# Minibinder edits against a DUF4157 domain-containing protein

The target was a DUF4157 domain-containing protein from the Terrabacteria group.

Target sequence: MQLRHVEKIAEDAGIGLKGIKIEIVRDAELIGKDLYGWADPKGNRILLYPDAFSSKENLVKTLGHERIHIYQTKTFGKPLAYEMLIEFEKGAYGSEDAWWEYFKRKGR

Starting binder, the first template: QEIKERAKEFKKEAFELLEKAEEQLSDPPLFLDTLERFKELIENSDLVSDELKEKAIEYFMEATRLSGDGLKGLKKIIEEIEEANQ

The two are predicted to dock like this:
């Protein structure tokens, strides 16, 4: 999938990319490793791994998930404690259905 | 007395933001924007003790699930802020 298609999908999902670069990691050895996305702690970059592209739903959910991590890190700081890391993941995973439902309404 | 008036206006402004956020649960970009505005209101206020600011953090983390449960906790925090300034 081309970068401009990913950026269009993010726009339709309401995932604000101001000051955030999307990088697609094209490494076939990562297929099936259950690696989807990563948010740079600086809040300026999202990496998308091959498994994020297995479906449009997975791509939207991954983008939303990582966008929540950017919000969390900016708002609460880096999750240096294991318990804080767990709470951050609960928030990001908990948000995924909301991003996907929003995308479906906007994108039709 | 002056503090009581400021606390009343603070509560009104805070609840308006939380009611707005609750309406925006199905609109993640608007919800997160409104949540950030509420967070700034709490953090910038001298009516909110450091203890209540820390208590609010737990509910802010819960609100990132884009569900109403974190907002319920934040509403309770606003009531505690007003009570503390009586």
């Amino acid at each position: 999938m081309q970068l401009r298609h990913v950026e269009k999908i993010a726009e339709d999902a309401g995932i604000g990319l101001k000051g955030i670069k999307i990088e697609i990691v094209r490494d076939a050895e990562l297929i099936g490793k259950d690696l989807y996305g990563w948010a740079d702690p600086k809040g300026n970059r999202i990496l998308l791994y091959p498994d994020a592209f297995s479906s449009k739903e997975n791509l939207v959910k991954t983008l939303g998930h990582e966008r929540i991590h950017i919000y969390q890190t900016k708002t609460f700081g880096k999750p240096l404690a294991y318990e804080m890391l767990i709470e951050f993941e609960k928030g990001a995973y908990g948000s995924e259905d909301a991003w996907w439902e929003y995308f479906k309404r906007k994108g039709r | 007395q002056e503090i009581k008036e400021r606390a009343k206006e603070f509560k009104k402004e805070a609840f308006e933001l939380l009611e707005k956020a609750e309406e925006q649960l199905s609109d993640p970009p608007l919800f997160l924007d409104t949540l950030e505005r509420f967070k700034e209101l709490i953090e910038n206020s001298d009516l909110v003790s450091d203890e209540l600011k820390e208590k609010a953090i737990e509910y802010f983390m819960e609100a990132t699930r884009l569900s109403g449960d974190g907002l319920k906790g934040l509403k309770k925090i606003i009531e505690e802020i007003e009570e503390a300034n009586q």

All structures and binding outcomes here were computed predictions, and none was measured in an assay.

## Candidate 1: P29R

P29R replaced a proline early in binder helix 2 that rested against target G14 and Y102. Predicted affinity decreased relative to the template, and the edit was dropped. No reliable pose emerged, so it could only be inferred that a long, charged arginine suited this spot less than a compact ring.

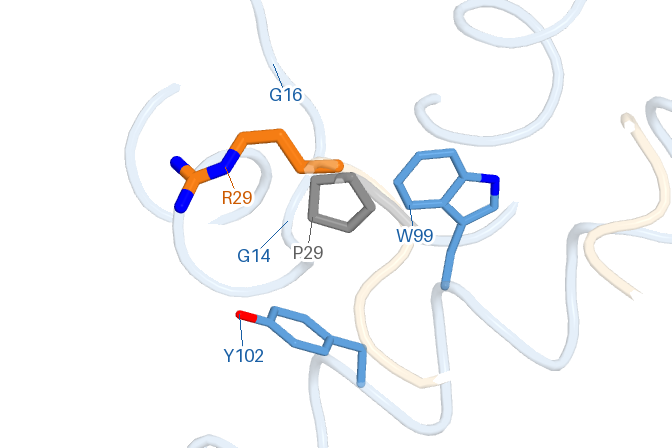
P29R, with the old side chain in gray, the new one in orange, and target G14, G16, W99 and Y102 in blue. The close-ups each come from a single predicted structure, whose polar contacts are dashed; the text goes by what most predictions agree on, which may be fewer bonds.

## Candidate 2: S26M

S26M changed a binder loop serine whose backbone hydrogen-bonded to target R105. The edit likely left complex formation about unaffected and was not kept. Methionine reached target E101 and preserved the backbone bond, which probably depended little on the side chain.

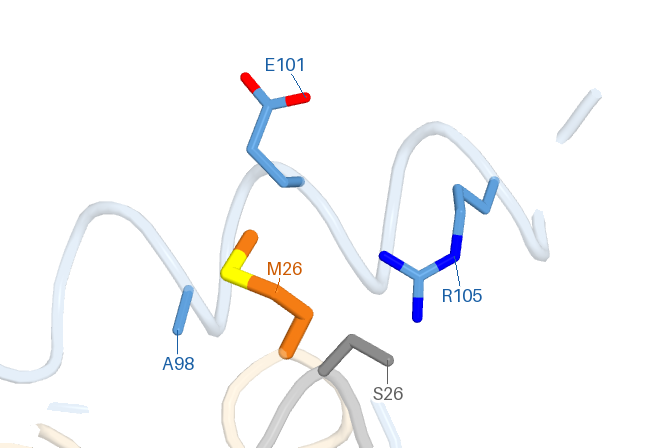
S26M with target A98, E101 and R105.

## Candidate 3: S67K

S67K lengthened a binder loop residue that had no lasting target contact. The candidate's predicted affinity came out far ahead, and it became the template. Lysine lay against target G94, while binder R65 gained a salt bridge to target E87 and a backbone hydrogen bond with target S95. The edit may have helped by seating this whole stretch more closely.

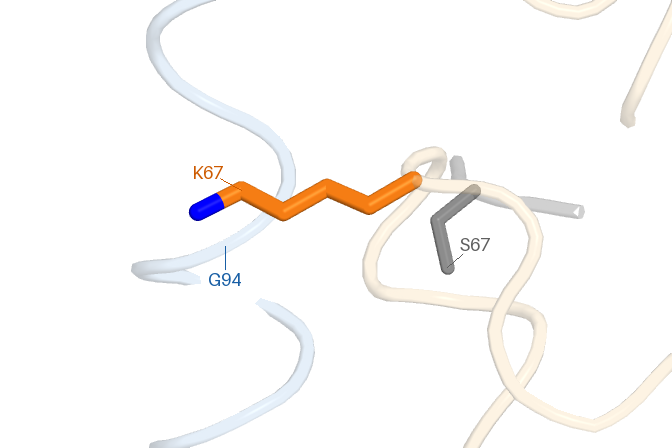
S67K with target G94.

## Candidate 4: D27G

D27G removed a binder loop side chain that leaned on target Y102. Predicted affinity decreased sharply relative to the template, which was retained. The complex could not be placed with confidence. Glycine probably gave up the contact with the aromatic ring and loosened the loop before helix 2.

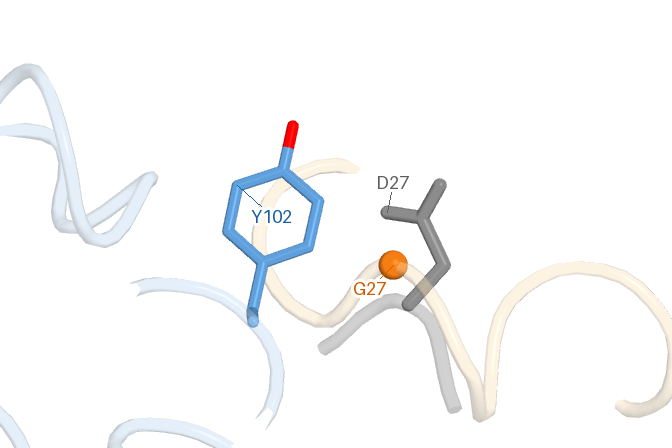
D27G with target Y102.

## Candidate 5: L66Q

L66Q put a polar amide in place of a binder loop leucine touching target S95 and A98. The edit was predicted to strongly disfavor complex formation and was discarded. No dependable pose was available, but partly burying glutamine may have cost hydrogen bonds to water, a penalty leucine avoided.

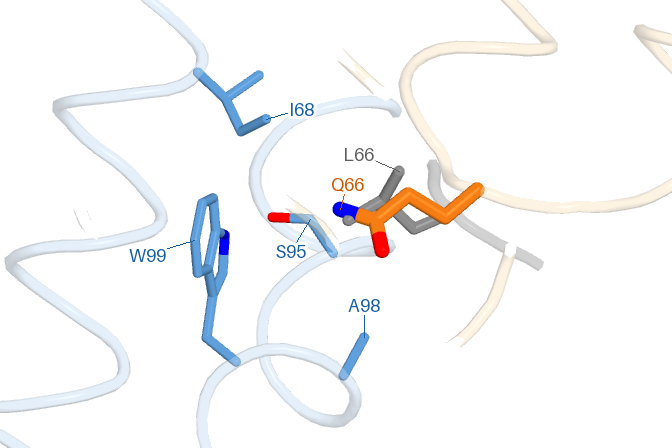
L66Q with target I68, S95, A98 and W99.

## Candidate 6: D27K

D27K reversed the charge of the binder loop aspartate resting on target Y102. Set against the template, modelled affinity came out ahead, and the edit was carried forward with S67K. Lysine kept the Y102 contact, and binder P29 also reached target W99. Lysine's long hydrocarbon stem may have suited the aromatic surface better than a short carboxylate, whereas glycine had offered it no side chain.

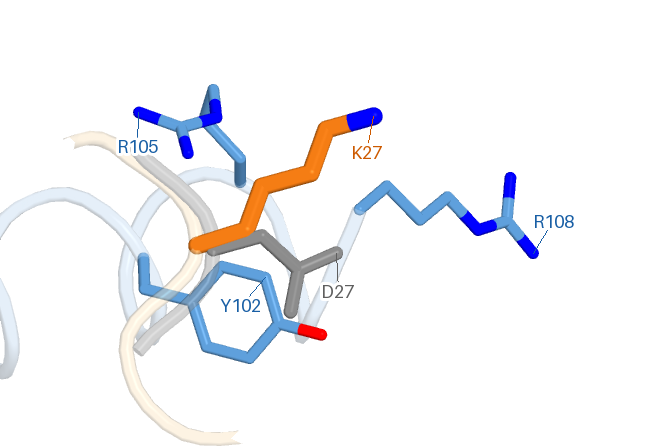
D27K with target Y102, R105 and R108.

## Candidate 7: L32Y

L32Y enlarged a leucine in binder helix 2 that sat against target I68 and W99. Computed affinity fell far below that of the template, so leucine stayed. Tyrosine touched both residues, but binder R65 lost its backbone bond with target S95. The bulkier ring may have pushed the neighboring interface out of position.

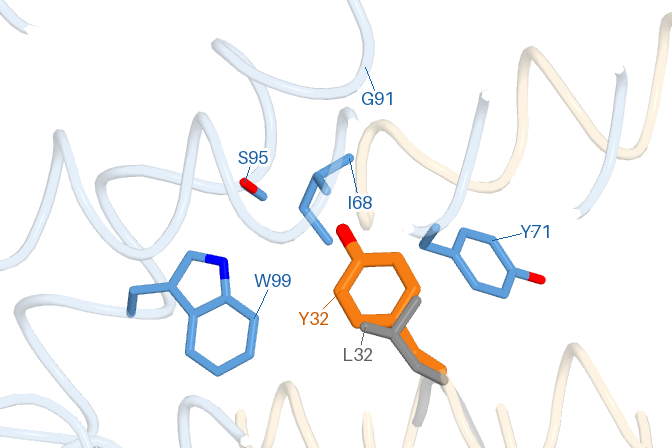
L32Y with target I68, Y71, G91, S95 and W99.

## Candidate 8: P29Y

P29Y exchanged the binder proline, by then touching target G14, W99 and Y102, for a large aromatic residue. The edit likely disfavored complex formation heavily and was set aside. The binder's placement was uncertain. Like arginine, tyrosine perhaps lacked proline's compact fit and its restraint on the backbone.

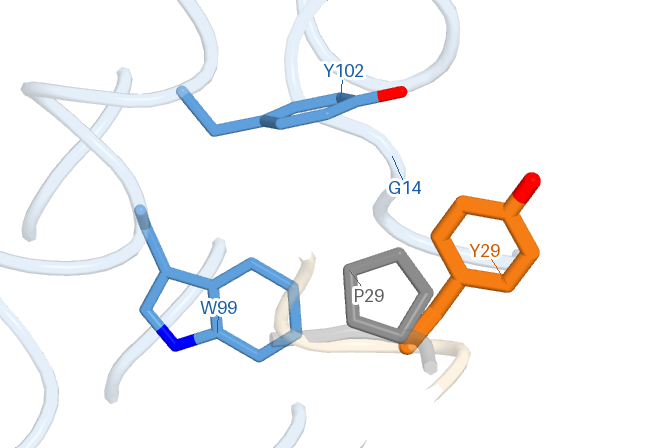
P29Y with target G14, W99 and Y102.

## Candidate 9: F60V

F60V shrank a residue in binder helix 3 that met target F76. Predicted affinity came out roughly even, and the template stood. Valine still reached F76, and binder E36 settled against target Y71, suggesting that a smaller nonpolar side chain sufficed here.

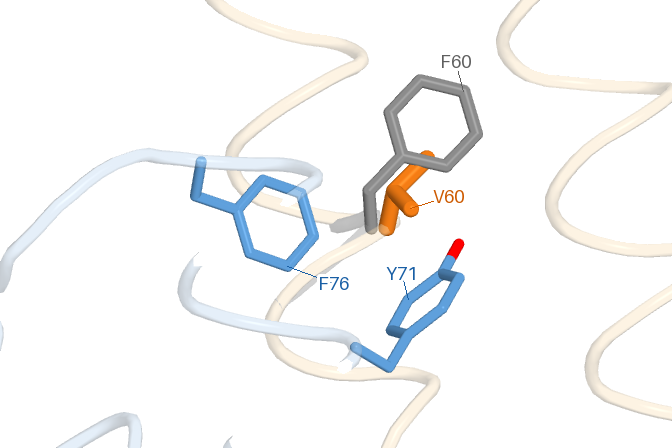
F60V with target Y71 and F76.

## Candidate 10: E62A

E62A trimmed a glutamate in binder helix 3 that only grazed target E87. Expected affinity approximately matched the template's, and the edit was not adopted. Alanine made no persistent target contact, so this position probably contributed little.

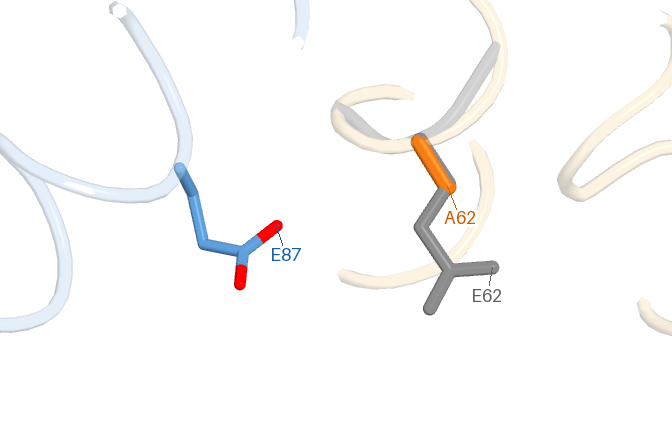
E62A with target E87.

## Candidate 11: R65L

R65L removed a charge from binder helix 3. On the target, the arginine formed a salt bridge with E87, shared a backbone hydrogen bond with S95, and lay against G91 and the like-charged K90. The edit was predicted to greatly disfavor complex formation and was rejected. No trustworthy pose resulted. Losing the salt bridge plausibly outweighed any relief from repulsion by K90.

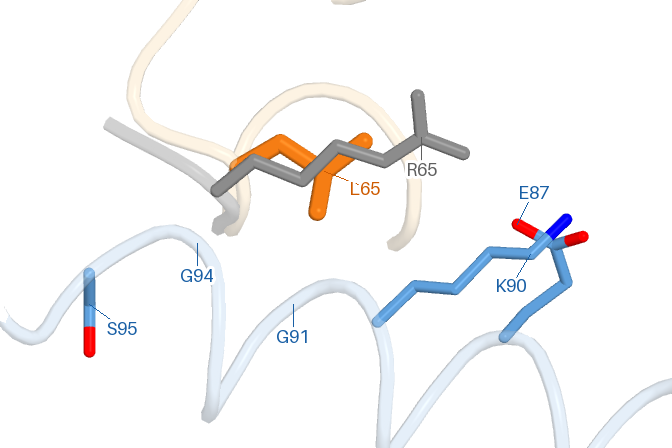
R65L with target E87, K90, G91, G94 and S95.

## Candidate 12: T64S

T64S took a methyl group from a threonine in binder helix 3 that touched target Y71 and hydrogen-bonded to target Q72. Modelled affinity came out far behind, leaving the template unchanged. Although serine retained a hydroxyl, the complex had no well-defined arrangement. The methyl may have supplied packing and held the hydroxyl toward Q72.

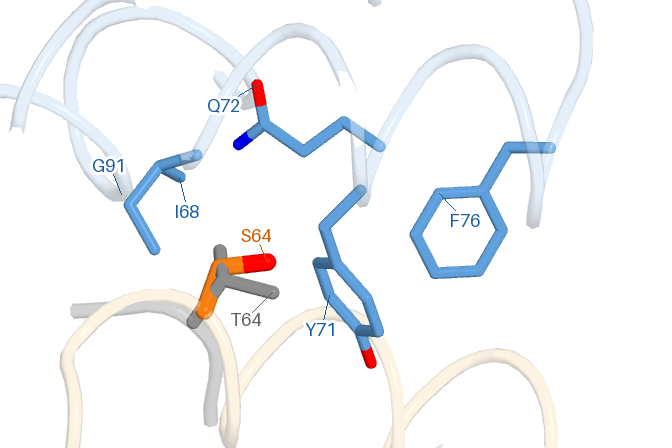
T64S with target I68, Y71, Q72, F76 and G91.

## Candidate 13: F38L

F38L altered a residue in binder helix 2 with no sustained target contact. Predicted affinity increased relative to the template, and the edit joined S67K and D27K. Leucine also stayed off the target, but adjacent binder K39 gained contact with target F76. A small adjustment of the helix was possible, though no direct contact explained the gain.

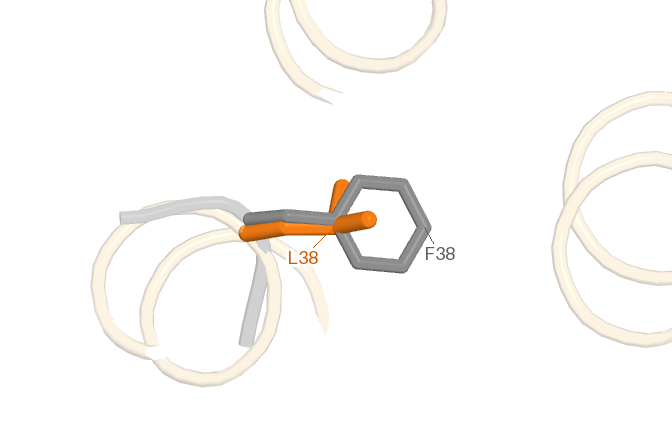
F38L, with no target residue near enough to be drawn.

## Candidate 14: I57K

I57K introduced a charge where an isoleucine in binder helix 3 rested on target F76. The edit likely disfavored complex formation and was not retained. Lysine only brushed F76, suggesting that this ring was better served by a branched, nonpolar partner.

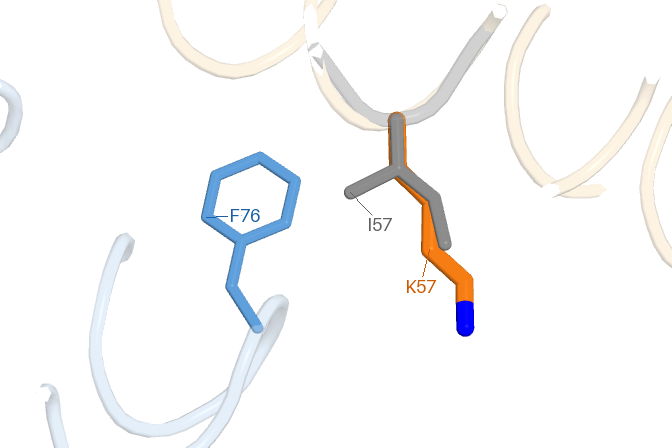
I57K with target F76.

## Candidate 15: R65H

R65H shortened the binder arginine that engaged target E87, K90, G91 and S95. Predicted affinity came out far behind the template's, so arginine stayed. Histidine kept all those partners, but met E87 through a hydrogen bond in place of the salt bridge. As histidine is mostly neutral, this result and R65L both pointed to a need for positive charge with enough reach.

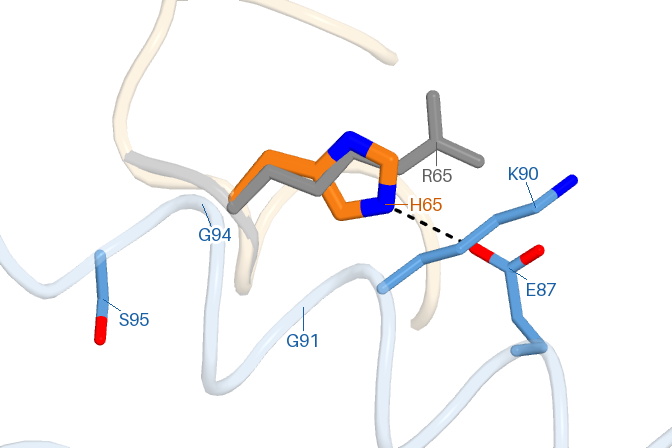
R65H with target E87, K90, G91, G94 and S95.

## Candidate 16: P29I

P29I substituted a branched, nonpolar residue for the binder proline nestled against target G14, W99 and Y102. Computed affinity decreased steeply, and the template was kept. Isoleucine only skimmed target G14, G16 and W99. Binder K27 lost target Y102, and binder E36 lost its hydrogen bond to target Y71. New contacts from binder R65 and L66 to target G94 and W99, respectively, did not compensate. Hydrophobicity alone apparently could not replace proline's shape and rigidity.

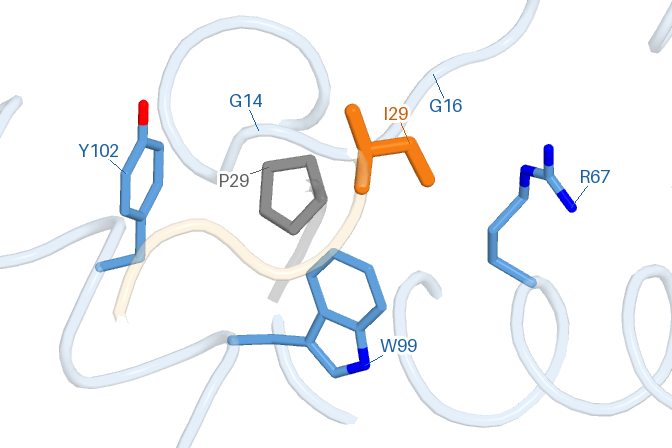
P29I with target G14, G16, R67, W99 and Y102.

## The design with D27K, F38L and S67K

Candidate 13 was the best overall. It carried D27K, F38L and S67K, had a confidently modelled interface, and was predicted to bind far better than the starting binder.

Final sequence: QEIKERAKEFKKEAFELLEKAEEQLSKPPLFLDTLERLKELIENSDLVSDELKEKAIEYFMEATRLKGDGLKGLKKIIEEIEEANQ

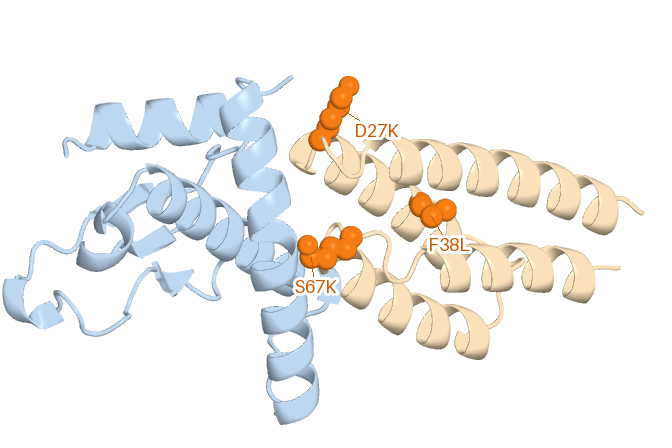
The whole final complex, with the target in pale blue, the binder in pale orange, and the side chains changed by D27K, F38L and S67K as orange spheres.

## What the predictions favored

Around target W99 and Y102, the predictions favored a compact, rigid start to binder helix 2. Binder P29 outperformed every replacement tried, and its neighbor P28 shared that surface but was never varied. Lysine was preferred at binder position 27, and leucine over tyrosine at 32.

In binder helix 3 and the following loop, they favored threonine at 64 for target Y71 and Q72, arginine at 65 for target E87, and nonpolar leucine at 66. Lysine was preferred at 67, where it hydrogen-bonded to the backbone of target G94 in the final model. Target F76 was met by nonpolar binder I57, F60 and M61, with valine also tolerated at 60. Away from the interface, leucine was favored at binder position 38, while 26 and 62 accepted the edits tried.

On the binder, the predictions argued against glycine at 27, replacing P29, aromatic bulk at 32, lysine at 57, losing the methyl at 64, losing the charge at 65, and a polar amide at 66.